Side-chain chemistry at an antibody interface with a Bradyrhizobium DUF6894 protein

A surface that mixes carboxylates, arginines and hydrocarbon side chains poses a double problem: a binder must cover the nonpolar groups while compensating the charged ones for the water they lose. The DUF6894 domain-containing protein from Bradyrhizobium presents such a surface, here to an antibody Fv. All structures and binding changes described are computational predictions, not experimental observations.

Target sequence: MSHFYFDIWDGEALVVDEEGLDLVSQRAAEVEAALSLADMARQLEPLASSDGLAVNVRDANGPVLRAIFVGKRVHSIN

Starting Fv: VH: QVQLVQSGAEVKKPGASVKVSCKAFGYTSTNHYIHWVRQAPGQGLEWVGWISRKSGETNYAQKFQGRVTMTRDTSISTAYMELSRLRSDDTAVYYCARTPGPVRYFNIWGQGTMVTVSS VL: DIQMTQSPSSVSASVGDRVTIACRASESIEIRLNWYQQRPGKAPQLLIYAADLLQSGVPSRFSGSGSGTDFTLTINSLQPEDFATYYCQQDYSGPSTFGGGTKLEIK

Predicted structure:
Amino acid sequence: MSHFYFDIWDGEALVVDEEGLDLVSQRAAEVEAALSLADMARQLEPLASSDGLAVNVRDANGPVLRAIFVGKRVHSIN
Amino acid sequence: QVQLVQSGAEVKKPGASVKVSCKAFGYTSTNHYIHWVRQAPGQGLEWVGWISRKSGETNYAQKFQGRVTMTRDTSISTAYMELSRLRSDDTAVYYCARTPGPVRYFNIWGQGTMVTVSS
Amino acid sequence: DIQMTQSPSSVSASVGDRVTIACRASESIEIRLNWYQQRPGKAPQLLIYAADLLQSGVPSRFSGSGSGTDFTLTINSLQPEDFATYYCQQDYSGPSTFGGGTKLEIK
């Protein structure tokens, strides 16, 4: 079990996650990031920004993965 | 740990209004949504709406549109739900709940506030 | 709105039994299905999210499965504290909706 932080780039600002989540695996963190992006993307105006959305996942040792959304798809990039 | 603590039970007459509070403890940022879910006695769960703690933006279930108002005070980490023109079928436990981020599963719940509407 | 249908509405079982509860969505919700446990007089508590991921602190006797429209919650080797009502909830599209609940009672 590890504690992960989910920093969010919403197209204009980076929102730092100071609380984090206890998750049983990195797979759970990947799913959480993907779900977060999907939910944010469904609420955006189409073509509102070309900068996209991102979720930066960190743990106690630093960056773990970065998930990005450009247009209508979510991609995980480590 | 993060927890949500709600205001105490209320007894109201039909036609009145009620305002329930939900205070967050143990952290936090304001970038989360507070959802309200109610449960009539012996019944299931019914989503009422959400408020963004950061922006104050709201979204209400159609059934409650025009009768519910959600507000928040970020300086005391508290969200509010006000329901007006109460009827007997508004008798329920009202819960506030929080998602871990923009996703919409509720990992933290308040203890609930019983609102009884009777003549 | 996406309608969520749970079955059965109630089930009687004994400590040690294996119980399966079903939840069906009126249209595909992919994996966006969550399960909650509500003990009498208490707030609901999250058990499972994204169809099959256990919430932190939830015993491994709980498991979820499914995708699309058909989902199940399985409890292996029931314990006394598991006698409660269970709700599914979709978070695929707004408004988020709950199933009608399944009451698990001691036999």

Residues are numbered sequentially along each chain. In the starting design, which is the first running best, heavy-chain CDR-H3 reaches from target Glu19 and Leu21 to the helical surface around target Ser36. Light-chain CDR-L1 and CDR-L2 meet the same helical stretch between target Arg27 and Arg42.

The first step pairs heavy-chain R98N with light-chain D91Y, and predicted affinity is much lower. Heavy-chain Arg98 in CDR-H3 forms a salt bridge with target Glu19, which a short, neutral asparagine cannot reproduce. Light-chain Asp91 in CDR-L3 only grazes target Arg42. The variant cannot be placed reliably on the target, so its contacts are unknown, and neither mutation can be blamed alone.

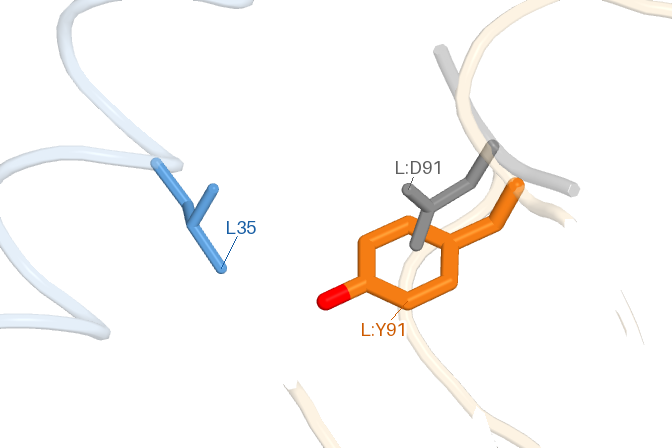
Light-chain D91Y near target Leu35, with the old side chain in gray, the new one in orange and the target in blue. The close-ups each come from a single predicted structure, whose polar contacts are dashed; a bond that most other predictions lack is treated as absent in the text.

Light-chain R32Y is strongly disfavored by the calculation. This CDR-L1 arginine lies against target Leu35 and pairs with Asp39, although it also sits near the like charge of target Arg42. No dependable complex emerges with tyrosine, but losing the salt bridge plausibly costs more than relieving the repulsion returns.

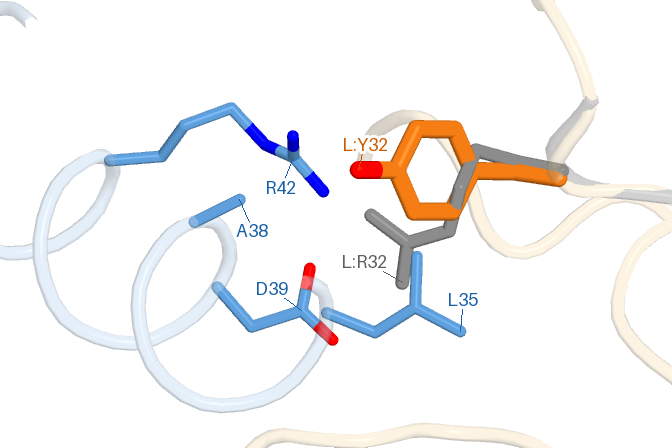
Light-chain R32Y, laid onto the earlier design's pose, with target Leu35, Ala38, Asp39 and Arg42.

Heavy-chain P102R with light-chain Y92G leaves predicted affinity essentially unchanged, and neither is kept. Heavy-chain Pro102 in CDR-H3 nestles against target Ile8, Ser36 and Met40, whereas arginine retains only Met40. In CDR-L3, glycine preserves the tyrosine's backbone hydrogen bond to target Arg42, which needs no side chain. Both mutations may be tolerated, or their effects may cancel.

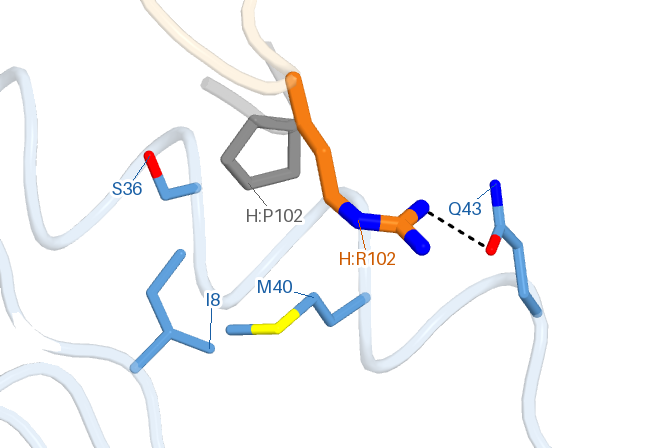
Heavy-chain P102R with target Ile8, Ser36, Met40 and Gln43.

The next step combines heavy-chain P102L with light-chain R32Q and gives lower predicted affinity. Leucine remains nonpolar but lacks the ring that restrains proline's backbone, while glutamine has no charge to offer target Asp39. Either could matter, and the modelled complex is too uncertain to distinguish them.

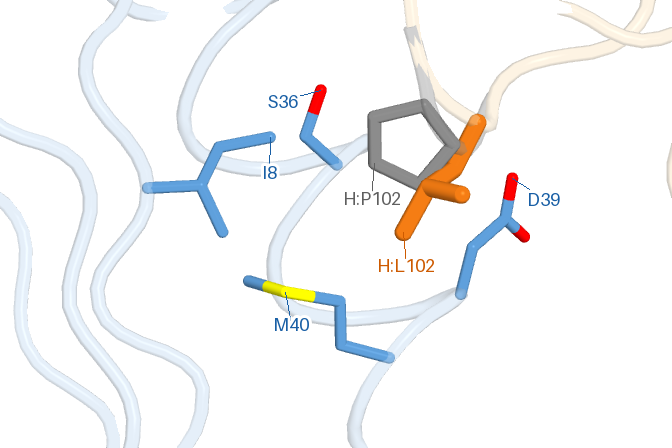
Heavy-chain P102L with target Ile8, Ser36, Asp39 and Met40.

With light-chain R32K, predicted affinity is far lower, and no trustworthy binding geometry is found. Lysine keeps the positive charge, so charge alone appears insufficient. Arginine's longer reach and flat guanidinium group may be what allow it to engage target Asp39 while resting on Leu35.

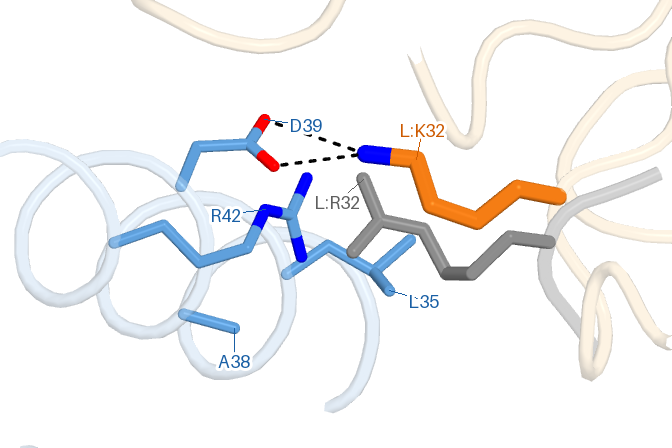
Light-chain R32K beside target Leu35, Ala38, Asp39 and Arg42.

Light-chain L53I is neither favored nor disfavored, so the running best stands. Both isomers at this CDR-L2 position cover target Ala28 and Val31, suggesting that this small nonpolar patch accepts either branching pattern.

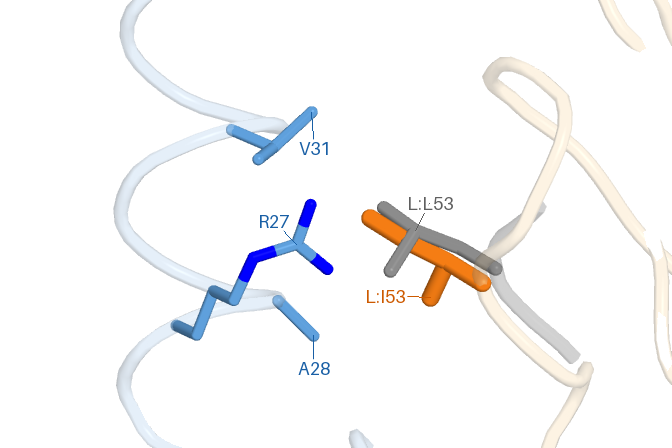
Light-chain L53I with target Arg27, Ala28 and Val31.

The calculation disfavors light-chain D91S. The aspartate makes only marginal contact with target Arg42, and the serine variant has no reliable placement, so the contacts do not explain the loss. A role in organizing the antibody's own loops is possible.

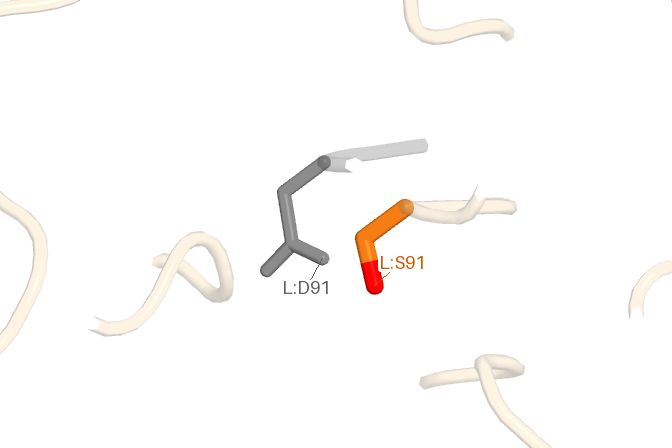
Light-chain D91S, with no target residue close enough to be drawn.

Heavy-chain P100H gives higher predicted affinity and enters the running best. Proline at this CDR-H3 position touches only target Leu21. Histidine keeps that contact, extends over target Glu19 and Gly20, and hydrogen-bonds to Asp17. Its ring probably suits this acidic loop because it offers a flat packing surface and a hydrogen-bond donor together.

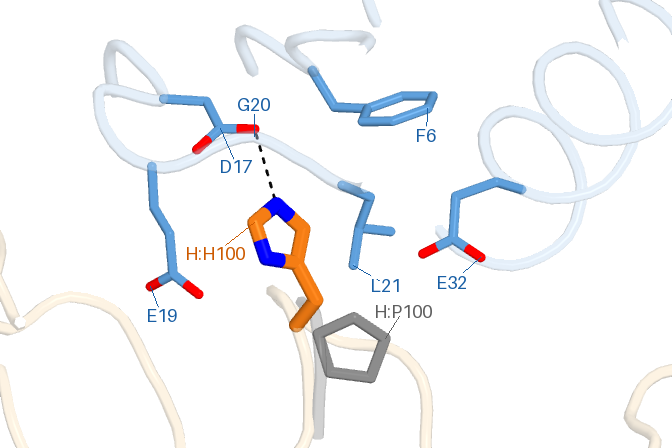
Heavy-chain P100H among target Asp17, Glu19, Gly20 and Leu21.

Light-chain Y92L is favored by the calculation and is carried forward. The backbone hydrogen bond to target Arg42 gives way to a glancing contact, so the interface offers no evident reason for the gain. Leucine may simply fit the surrounding antibody loops better.

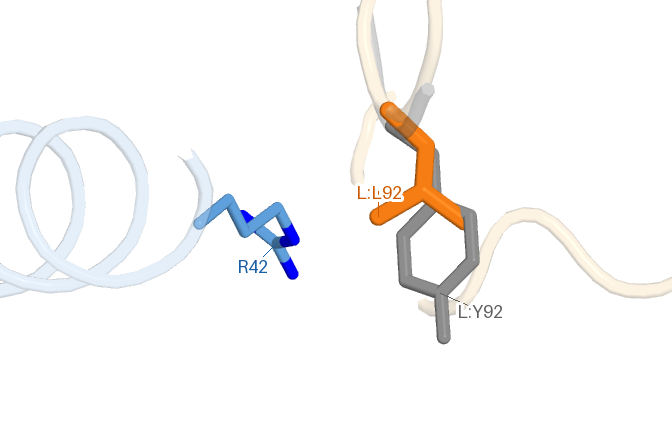
Light-chain Y92L beside target Arg42.

When heavy-chain Y33N is combined with light-chain L53I, predicted affinity is higher, and both join the running best. The CDR-H1 tyrosine only brushes target Gln43, and asparagine makes no persistent target contact, while isoleucine still covers target Ala28 and Val31. Elsewhere, heavy-chain Lys54 gains a salt bridge with target Asp10, and heavy-chain Tyr105 gains packing against target Leu35. The earlier neutrality of L53I hints that removing the tyrosine lets the heavy chain settle differently, but Y33N is never examined alone.

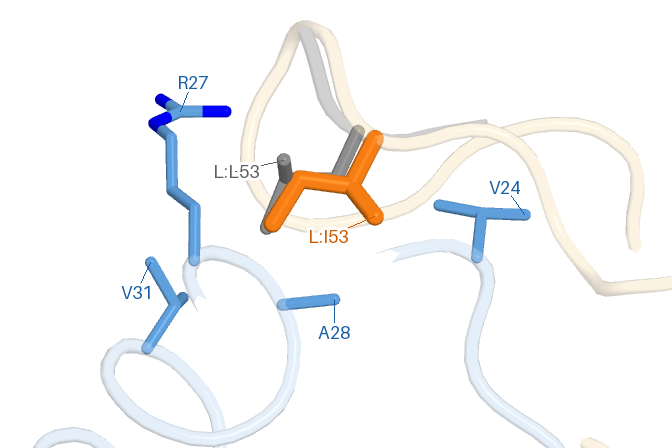
Light-chain L53I with target Val24, Arg27, Ala28 and Val31.

Heavy-chain Y105Q makes predicted affinity much lower. The CDR-H3 tyrosine hydrogen-bonds to target Glu32 and lies against both Glu32 and Leu35. Glutamine keeps the hydrogen bond but none of the packing, and heavy-chain Val103 also loses target Leu35. New contacts from light-chain Glu30 to target Arg42 and light-chain Tyr49 to target Glu32 do not make up the difference. The aromatic surface therefore seems to supply much of this position's value.

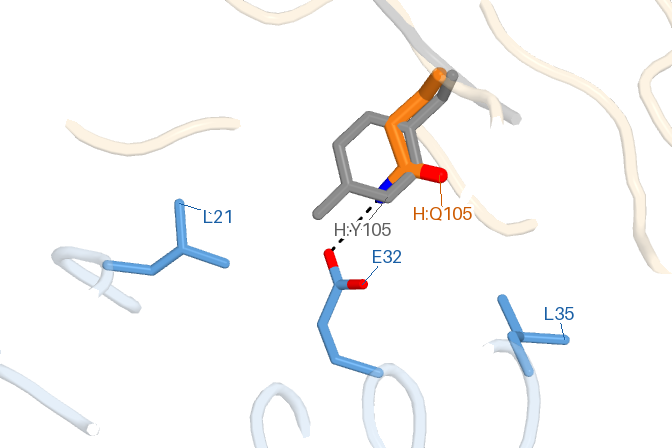
Heavy-chain Y105Q with target Leu21, Glu32 and Leu35.

Light-chain A50Y is heavily disfavored by the calculation. This CDR-L2 alanine just reaches target Val31 and Leu35. A phenol ring probably overfills the space beside the helix, although the variant yields no credible complex in which to check this.

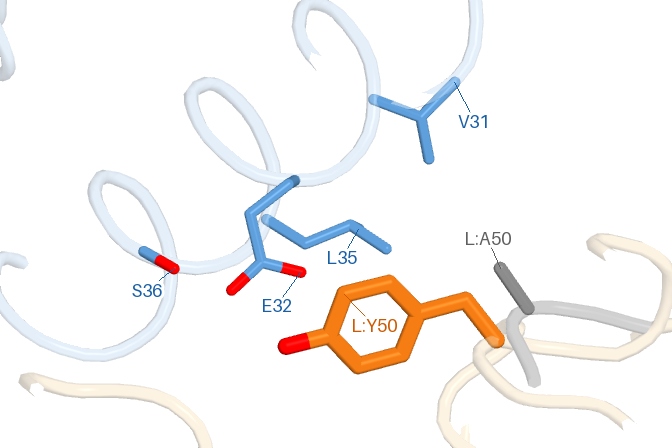
Light-chain A50Y with target Val31, Glu32, Leu35 and Ser36.

For light-chain D52S, predicted affinity is far below that of the running best. The CDR-L2 aspartate forms a salt bridge with target Arg27, whereas serine finds no lasting partner on the target. Heavy-chain Pro102 also loses target Met40, and heavy-chain Val103 shifts from target Leu35 and Ser36 to Glu32. The ion pair may thus help hold the whole Fv in register along the helix.

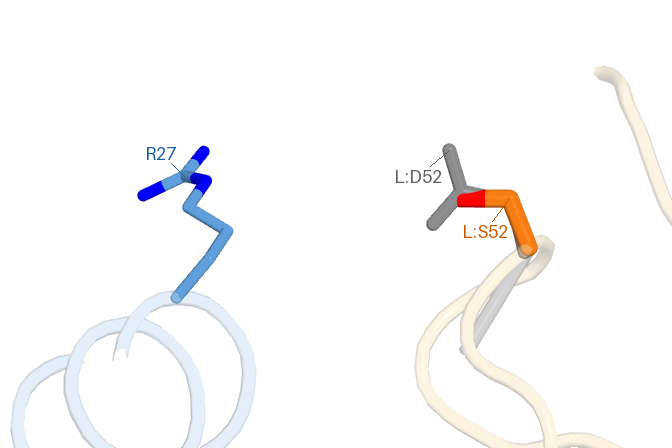
Light-chain D52S beside target Arg27.

The calculation strongly disfavors light-chain I53W. Isoleucine fits against target Ala28 and Val31, while the tryptophan variant cannot be positioned with confidence. Since leucine and isoleucine perform alike here, the likely obstacle is the size and shape of the indole.

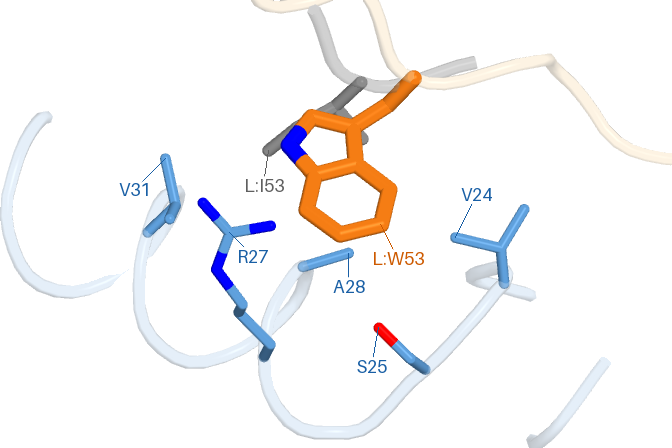
Light-chain I53W among target Val24, Ser25, Arg27, Ala28 and Val31.

Heavy-chain K54M together with heavy-chain H100F gives much lower predicted affinity. Methionine in CDR-H2 gives up the salt bridge with target Asp10. Phenylalanine keeps target Gly20 and Leu21 and adds Phe6, but loses the Glu19 contact and the Asp17 hydrogen bond. Some packing by heavy-chain Val2, Arg104 and Tyr105 also disappears. Each mutation removes a polar partner from a target carboxylate, a plausible cause, though their shares cannot be separated.

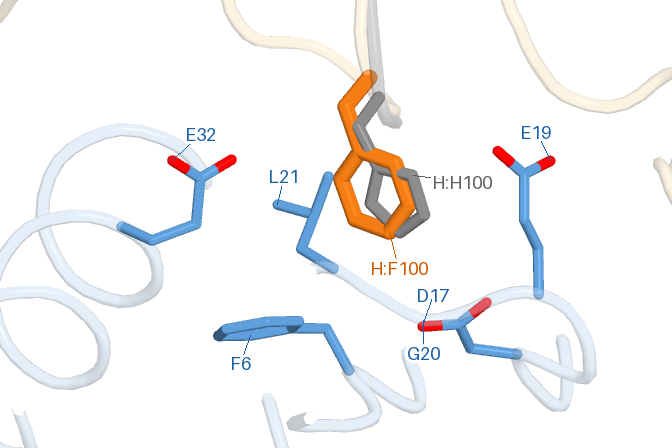
Heavy-chain H100F among target Phe6, Asp17, Glu19, Gly20 and Leu21.

The best design overall carries heavy-chain Y33N and P100H with light-chain L53I and Y92L. Its predicted affinity is much higher than that of the starting Fv, and its interface is modelled with confidence.

Final Fv: VH: QVQLVQSGAEVKKPGASVKVSCKAFGYTSTNHNIHWVRQAPGQGLEWVGWISRKSGETNYAQKFQGRVTMTRDTSISTAYMELSRLRSDDTAVYYCARTHGPVRYFNIWGQGTMVTVSS VL: DIQMTQSPSSVSASVGDRVTIACRASESIEIRLNWYQQRPGKAPQLLIYAADILQSGVPSRFSGSGSGTDFTLTINSLQPEDFATYYCQQDLSGPSTFGGGTKLEIK

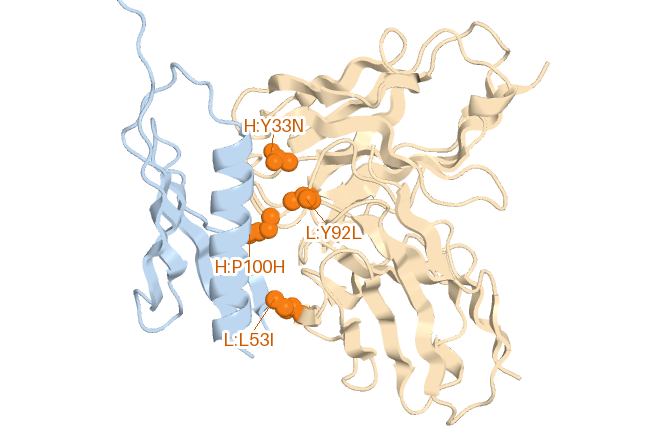
The whole final complex, with the target in pale blue, the Fv in pale orange and side chains that differ from the start as orange spheres.

The predictions favor a binder that gives this target's scattered charges specific partners. On the acidic loops, heavy-chain Lys54 meets target Asp10, heavy-chain His100 meets Asp17, and heavy-chain Arg98 meets Glu19. On the helix, light-chain Arg32 and heavy-chain Arg104 share target Asp39, while light-chain Asp52 pairs with target Arg27. Between these polar contacts, heavy-chain Pro102, Val103 and the aromatic Tyr105 supply packing around target Leu35 and Ser36.

On the light chain, the calculation prefers a small residue at position 50, a medium aliphatic one at 53 and, for less evident reasons, aspartate at 91 and leucine at 92. It disfavors large aromatic rings where CDR-L2 meets the helix, neutral replacements for salt-bridging residues, and substitutes that keep only part of a side chain's chemistry, such as lysine for light-chain Arg32 or glutamine for heavy-chain Tyr105.